# Minibinder designs against a Bacteriovoracales response regulator receiver domain protein

Target: MNILVVDDEKMITDALQLILKNSNNKDKITVSTNGEDAFRRMKETTYDIVVIDINMPEINGLTLVKKIRNEINYTPEILMISGNFTPENVQIASDFNIQYTLAKPFNAQKFLEKIETVKKHLSKVKRAS

Starting binder: PSEEEFYKVLEELLELYRKYKGFNPESEELLREAMYLFLKNKGYSEEKIEIAKKKIEKIKKEN

In silico complex, binder last:
């Protein structure tokens, strides 16, 4: 699977990249530290899963999610990460059909479990469609 | 994996950890977990991973 990880904290993208490479050697992992770069990459390459931290300073993750759903010609599964899931952010995620969230703080096992849940859903969607 | 390769990889990981030490305790814990999993996935022995843990804990305690 092609997985894009978007977080403005380089420490987080480095850590998640290490974790994801540990789980499955068939996955291709790409990291991006800003929303503009992430959006450009999504227009150039099809991603199955996009992991987005919504608390980015310049183009926040919610703005990126909106751009993805409005402008990208395929539909990746999106895992939203935040240290601050407010009722407003939850409603926005629902409005853009984001089914997967992960609250900070999390450990490597919790992150991997969430990714595996998304992968299982992708397998069901392909079979149902 | 060779012992020479292990110490080269470990030095790179330690440099990465020093770069981020002191920024965010929760993210630092995640990074430490990721480093240990990475070494384990590359096939290094528990002895080698314990060496890495000791060096990282020493850096963590440097204030």
């Amino acid at each position: 699977m092609n997985i894009l990880v978007v977080d403005d904290e380089k420490m987080i993208t480095d850590a998640l990249q290490l974790i994801l490479k540990n789980s499955n050697n068939k996955d291709k992992i790409t990291v991006s530290t800003n929303g503009e770069d992430a959006f450009r990459r999504m227009k150039e390459t099809t991603y199955d899963i996009v992991v987005i931290d919504i608390n980015m300073p310049e183009i926040n993750g919610l703005t990126l999610v909106k751009k993805i759903r409005n402008e990208i010609n395929y539909t990746p599964e999106i895992l939203m990460i935040s240290g601050n899931f407010t009722p407003e952010n939850v409603q926005i995620a629902s409005d853009f059909n984001i089914q997967y969230t992960l609250a900070k703080p999390f450990n490597a096992q919790k992150f991997l479990e969430k990714i595996e849940t998304v992968k299982k859903h992708l397998s069901k969607v392909k079979r149902a469609s | 994996p060779s012992e020479e390769e292990f110490y080269k990889v470990l030095e790179e990981l330690l440099e990465l950890y020093r770069k981020y030490k002191g920024f965010n305790p929760e993210s630092e814990e995640l990074l430490r977990e990721a480093m240990y999993l990475f070494l384990k996935n590359k096939g290094y022995s528990e002895e080698k991973i314990e060496i890495a843990k000791k060096k990282i804990e020493k850096i963590k305690k440097e204030n």

All structures and outcomes here are computed predictions, untested by experiment.

## Design 1: p.Leu16Trp and p.Leu30Phe

Binder Leu16, in helix 1, rests against target Asp14, while binder Leu30, in helix 2, meets target Ala15, Phe106, Asn107 and Ala108. With both enlarged, the design underperforms the parent in silico. Its placement is uncertain; either ring may crowd a space that fits leucine.

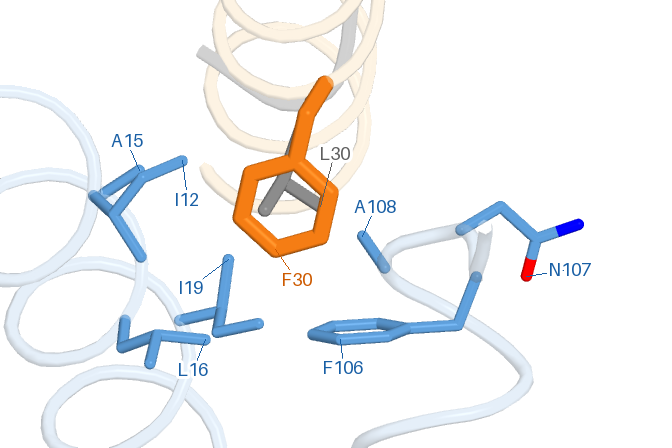
p.Leu30Phe is shown near target Ala15, Phe106 and Ala108, with the old side chain gray, the new one orange and target residues blue. Each close-up shows one of several predicted models, with close polar atoms joined by dashes; the text counts only contacts that most of the models share.

## Design 2: p.Glu28Ala and p.Leu31Lys

In binder helix 2, Glu28 and Leu31 both touch target Met11, and Leu31 also reaches target Ala15. The mutations are predicted to be severely damaging. No reliable complex emerges, possibly because alanine withdraws packing while lysine brings charge onto a nonpolar patch.

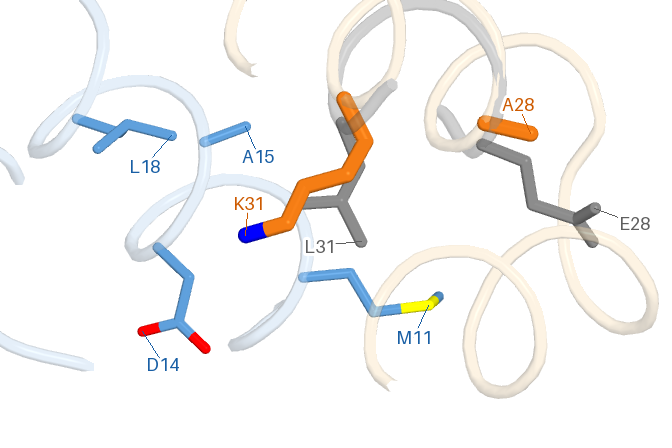
p.Leu31Lys and p.Glu28Ala appear with target Met11 and Ala15.

## Design 3: p.Leu37Asn and p.Phe38Leu

Farther along helix 2, binder Leu37 grazes target Ala108 and binder Phe38 lies against target Leu18. This design is predicted to bind far more weakly. Its contacts are unresolved, but both replacements reduce hydrophobic surface, and asparagine is a poor helix former.

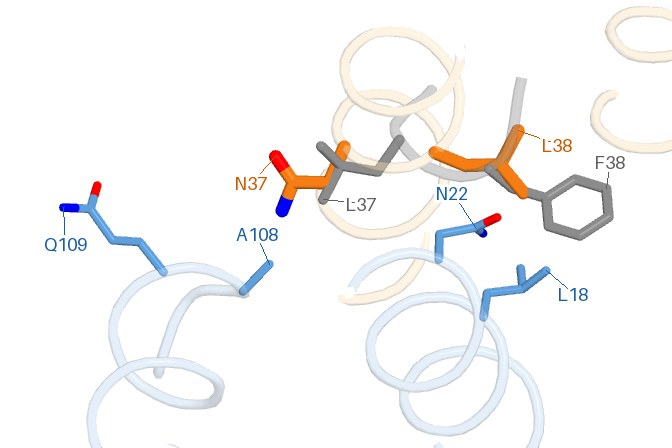
p.Phe38Leu and p.Leu37Asn appear with target Leu18 and Ala108.

## Design 4: p.Leu37Met and p.Phe38Leu

The same binder residues change, Leu37 at the edge of target Ala108 and Phe38 on target Leu18. Weaker binding than the parent's is predicted, with no dependable pose. The loss is milder than in design 3, which differs only at position 37, suggesting that nonpolar methionine suits this site better than asparagine.

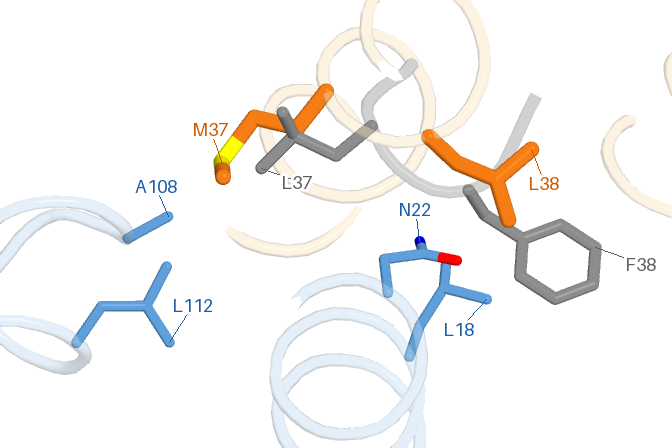
p.Leu37Met and p.Phe38Leu are drawn with target Leu18, Ala108 and Leu112.

## Design 5: p.Glu26Arg, p.Leu31Glu and p.Glu33Asp

Binder Glu26 brushes target Pro105, and binder Leu31 covers target Met11 and Ala15. Binder Glu33 touches target Asn107 and hydrogen-bonds to the backbone of target Ala108. The combination underperforms badly in silico. Docking is uncertain; burying a carboxylate at 31 could be costly, and aspartate may be too short for the hydrogen bond.

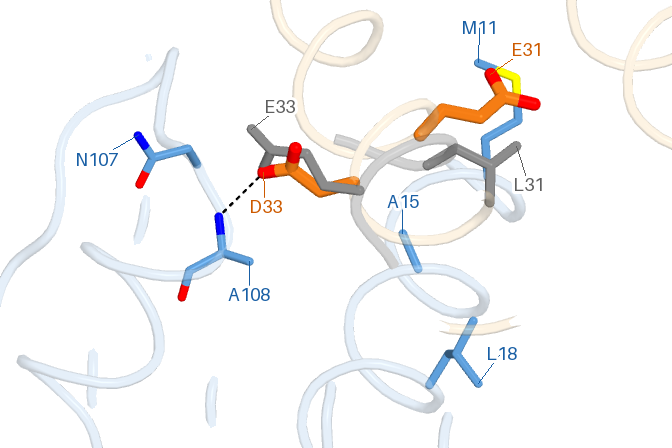
p.Leu31Glu and p.Glu33Asp are drawn with target Met11, Ala15, Asn107 and Ala108.

## Design 6: p.Glu26Lys and p.Gly43Glu

Binder Glu26 only skims target Pro105, and Gly43, in a binder loop, has no lasting target contact. The pair is predicted to be tolerated, roughly matching the parent, which is kept. Neither new residue engages the target consistently, so solvent probably accommodates the charges.

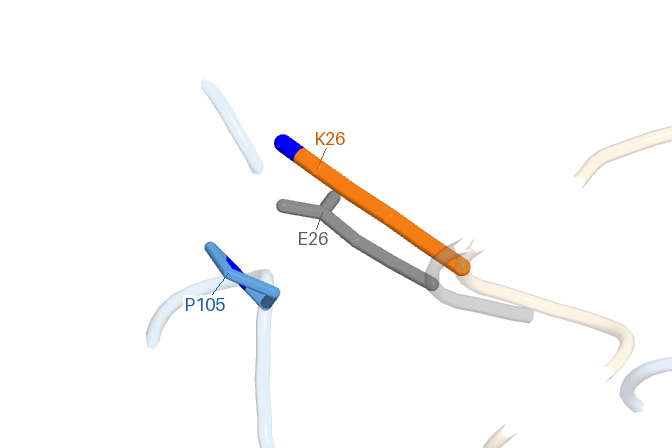
p.Glu26Lys is shown beside target Pro105.

## Design 7: p.Glu33Met and p.Leu37Met

Binder Glu33 hydrogen-bonds to the target's Ala108 backbone, and binder Leu37 lightly touches the same residue. Predicted binding is much weaker. The complex is poorly defined; methionine cannot replace a carboxylate as a strong hydrogen-bond acceptor, though either mutation could contribute.

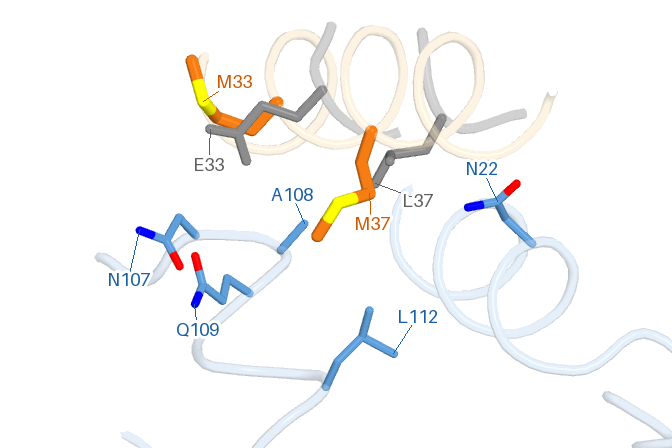
p.Leu37Met and p.Glu33Met appear with target Asn107, Ala108 and Leu112.

## Design 8: p.Ala34Pro

Binder Ala34, within helix 2, nestles against target Ala15, Leu18 and Ile19. Proline is predicted to be highly damaging. No trustworthy pose results, plausibly because proline lacks the amide hydrogen needed to sustain this central helix.

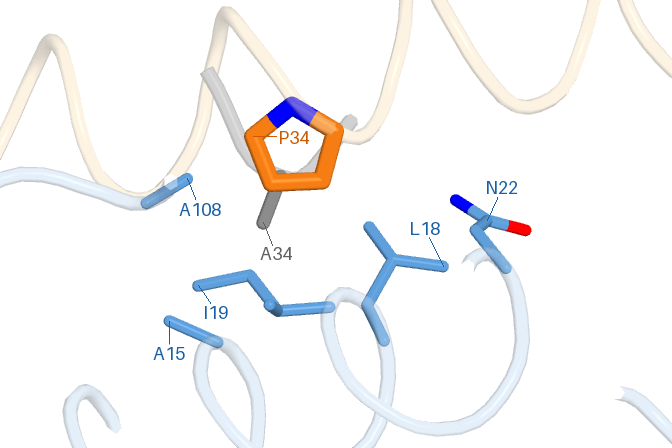
p.Ala34Pro is shown among target Ala15, Leu18 and Ile19.

## Design 9: p.Tyr20Phe, p.Glu26Gly and p.Phe38Tyr

Binder Tyr20, in helix 1, lies along target Lys10 and Met11 and hydrogen-bonds to target Asp14. Binder Glu26 grazes target Pro105, and binder Phe38 meets target Leu18. In silico, the design greatly underperforms the parent. Its binding mode is unclear; losing the Tyr20 hydroxyl may matter, and glycine could loosen helix 2.

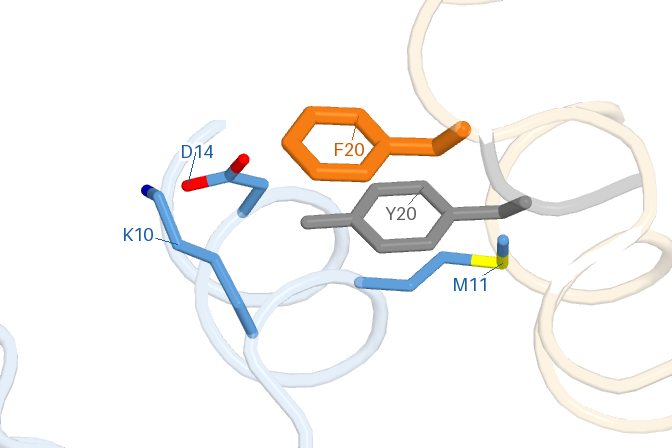
p.Tyr20Phe appears with target Lys10, Met11 and Asp14.

## Design 10: p.Glu33Leu

Binder Glu33 sits against target Asn107 and accepts a hydrogen bond from the target's Ala108 backbone. With leucine there, binding is predicted to weaken sharply. Although the new contacts are unresolved, this lone mutation shows that the position matters, probably because leucine leaves the backbone amide without a partner.

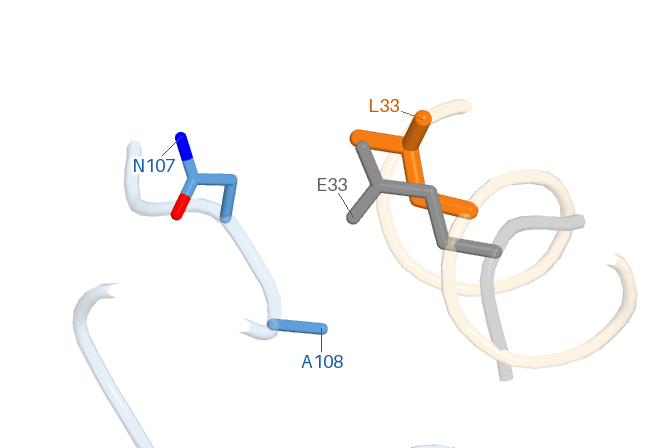
p.Glu33Leu appears beside target Asn107 and Ala108.

## Design 11: p.Glu33Ser and p.Ala34Ile

Binder Glu33 bonds to the target's Ala108 backbone, while neighboring Ala34 fits against target Ala15, Leu18 and Ile19. The design underperforms in silico and cannot be placed with confidence. Serine may fall short of the backbone, and branched isoleucine may overfill alanine's space.

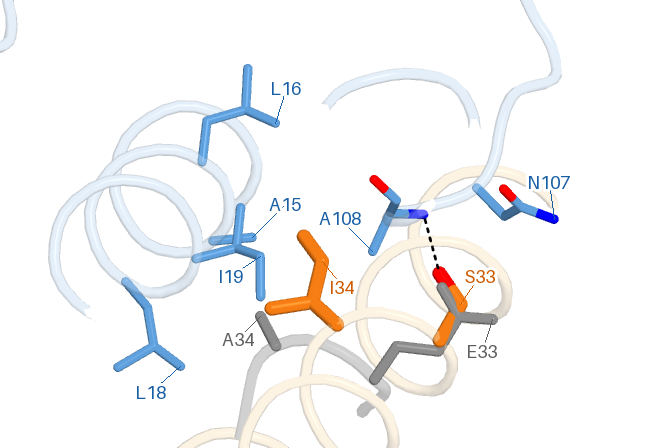
p.Ala34Ile and p.Glu33Ser are drawn with target Ala15, Leu18, Ile19 and Ala108.

## Design 12: p.Arg18Lys, p.Leu31Phe and p.Phe38Leu

Binder Arg18, in helix 1, makes no regular target contact; binder Leu31 touches target Met11 and Ala15, and binder Phe38 touches target Leu18. Together the mutations are predicted to be damaging. The pose is unreliable, but exchanging ring and leucine suggests that shape matters as well as hydrophobicity.

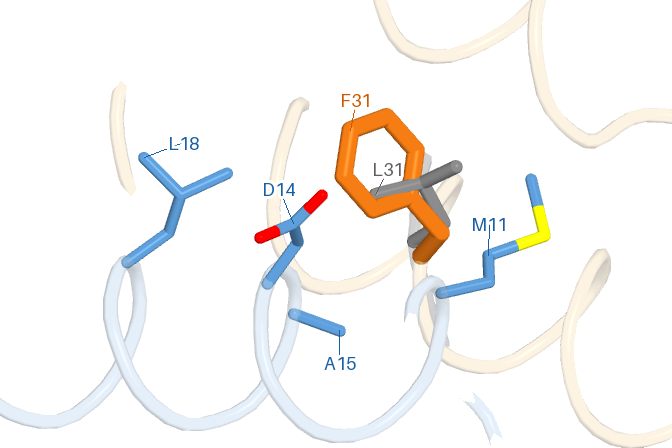
p.Leu31Phe is shown with target Met11, Ala15 and Leu18.

## Design 13: p.Leu30Trp, p.Glu33Leu and p.Ala34Arg

Binder Leu30, Glu33 and Ala34 span the target surface from Ala15, Leu18 and Ile19 to Phe106, Asn107 and Ala108. Far weaker binding is predicted, without a settled pose. p.Glu33Leu was already harmful alone, so any further crowding from tryptophan or arginine is conjecture.

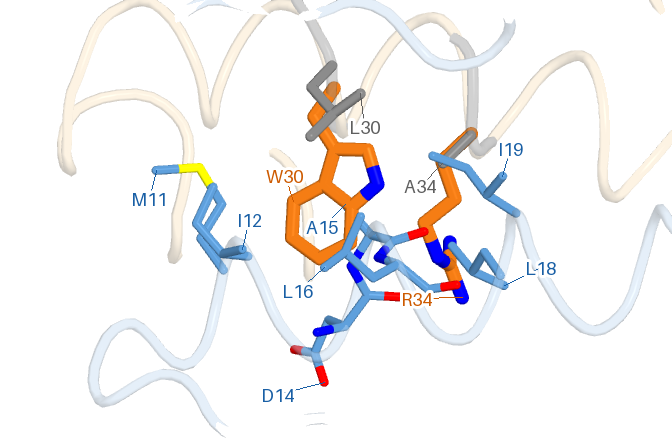
p.Leu30Trp and p.Ala34Arg are overlaid on the parent's pose near target Ala15, Leu18 and Ile19.

## Design 14: p.Lys60Arg and p.Lys61Asn

Neither lysine, both in binder helix 3, regularly touches the target. The design outperforms the parent in silico and replaces it. The new residues also stay clear, and binder Asn41 loses its contact with target Asn22, so the contacts do not explain the gain.

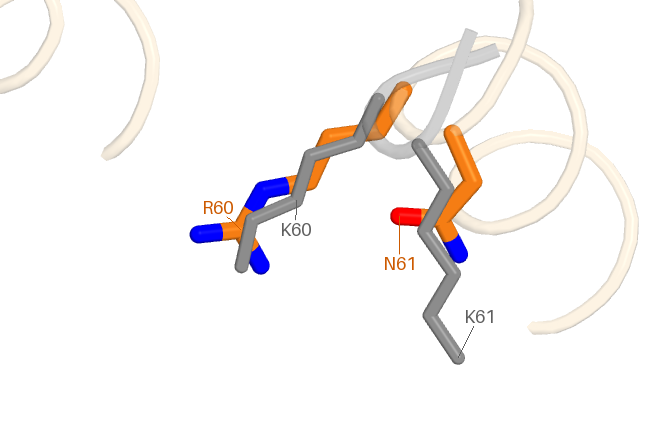
p.Lys60Arg and p.Lys61Asn are shown, with no target residue near enough to draw.

## Design 15: p.Leu13Ile and p.Leu31Arg

In the parent, binder Leu13 of helix 1 meets target Leu18, and binder Leu31 covers target Met11 and Ala15. The pair is predicted to be severely damaging, leaving the interface undefined. Charge at 31 is again a suspect, though isoleucine could also disturb packing.

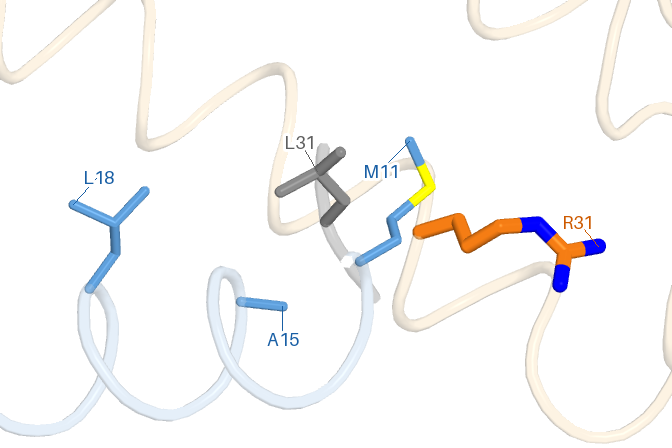
p.Leu31Arg appears with target Met11, Ala15 and Leu18.

## Design 16: p.Phe23Gln, p.Phe38Tyr and p.Ile51Glu

Binder loop residue Phe23 rests on target Met11, and binder Phe38 now meets target Leu18 and Lys21. Ile51, in binder helix 3, has no persistent target contact. This design is predicted to bind more tightly and becomes the parent.

Gln23 only grazes target Met11, Tyr38 keeps target Leu18 but not Lys21, and Glu51 stays off the interface. Binder Asn41 regains target Asn22. No single mutation can be credited, but the ring at 23 seems dispensable, and Tyr38 looks an unlikely cause of design 9's decline.

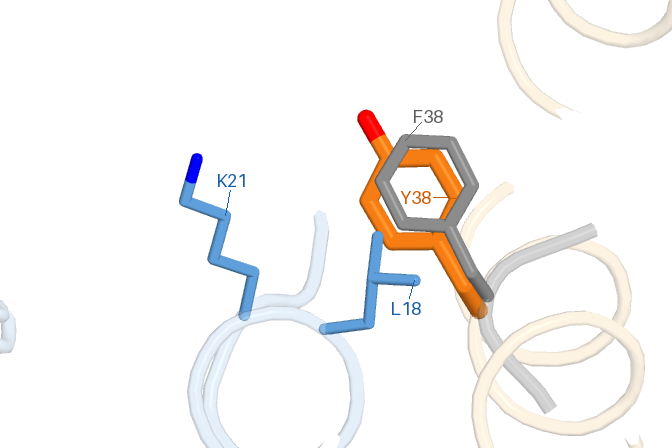
p.Phe38Tyr is shown with target Leu18 and Lys21.

## Design 17: p.Val9Glu and p.Lys54Arg

Binder Val9 in helix 1 and Lys54 in helix 3 both lack stable target contacts. Their mutations are predicted to be advantageous and are carried forward. Neither replacement engages the target, and binder Asn41 again leaves target Asn22. Glutamate favors helices more than valine does, but the contacts offer no explanation.

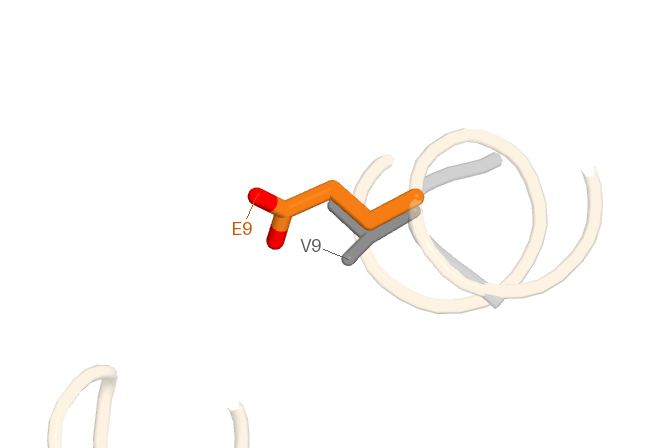
p.Val9Glu is shown without target residues, none being close enough.

## Design 18: p.Glu29Lys

Binder Glu29 belongs to helix 2 but has no sustained contact with the target. The charge reversal outperforms the parent in silico and is adopted. Lys29 makes no lasting contact either; it may act indirectly, easing repulsion among nearby binder glutamates.

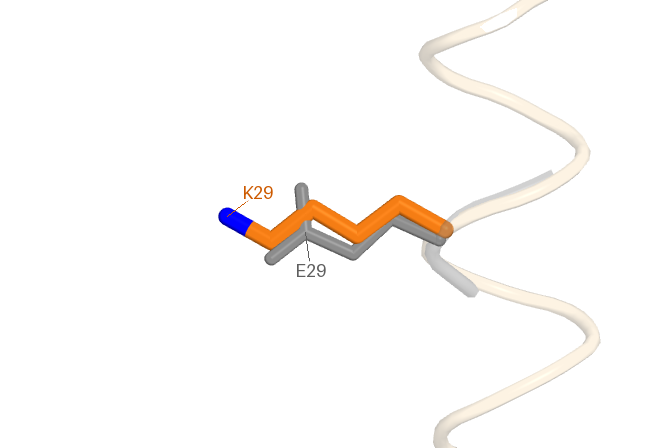
p.Glu29Lys is shown, with the target too distant to draw.

## Design 19: p.Tyr20Asn and p.Lys42Thr

Binder Tyr20 lies against target Lys10, Met11 and Asp14, hydrogen-bonding to the last, while Lys42 in binder helix 2 brushes target Ser23. Much weaker binding is predicted, and the parent stays. No clear pose emerges; asparagine probably lacks tyrosine's reach and packing surface, though threonine may also strain the helix.

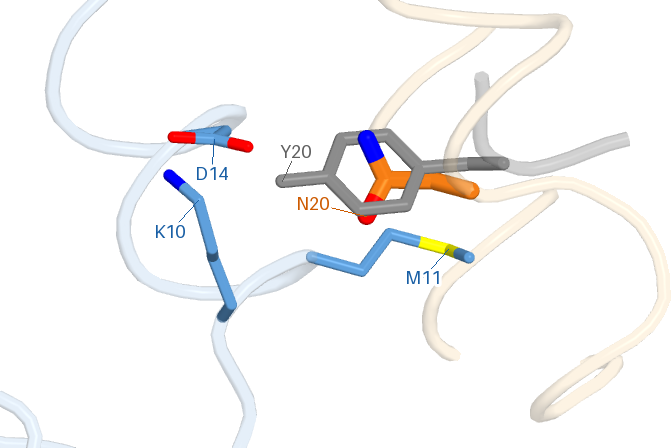
p.Tyr20Asn appears with target Lys10, Met11 and Asp14.

## The final design

Design 18 is the best overall, far outperforming the start in silico with a confidently modelled interface. It carries p.Val9Glu, p.Phe23Gln, p.Glu29Lys, p.Phe38Tyr, p.Ile51Glu, p.Lys54Arg, p.Lys60Arg and p.Lys61Asn.

Final binder: PSEEEFYKELEELLELYRKYKGQNPESEKLLREAMYLYLKNKGYSEEKIEEAKRKIEKIRNEN

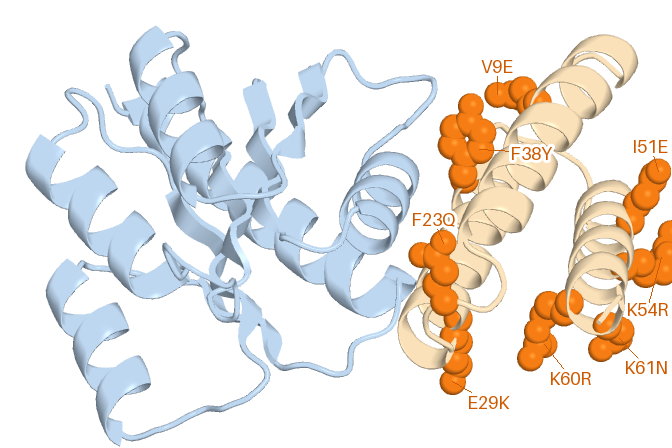
The final complex shows the target in pale blue, the binder in pale orange and side chains differing from the start as orange spheres.

## What this target wants

The predictions favor a binder helix 2 with closely fitted nonpolar side chains: Leu30 between target Ala15 and Phe106 to Ala108, Leu31 on target Met11 and Ala15, and small Ala34 against target Ala15, Leu18 and Ile19. Binder Leu37 reaches target Ala108 and Leu112, and an aromatic ring at 38 covers target Leu18 and Lys21. Binder Glu28 adds packing on target Met11, as does binder Leu13 on target Leu18 and binder Leu16 on target Asp14.

They also favor polar groups with the right reach: binder Glu33 to the target's Ala108 backbone, and binder Tyr20 to target Asp14. In the final model, binder Ser27 also hydrogen-bonds to target Glu9 while touching target Met11 and Ile12.

The predictions disfavor proline at binder position 34 and leucine at 33. Less certainly, since these mutations came in combinations, they argue against charge at 31, extra bulk at 30, 31 or 34, asparagine at 37, leucine at 38 and replacing Tyr20. The predicted gains come from designs that preserve this core and vary its edges or positions away from the target.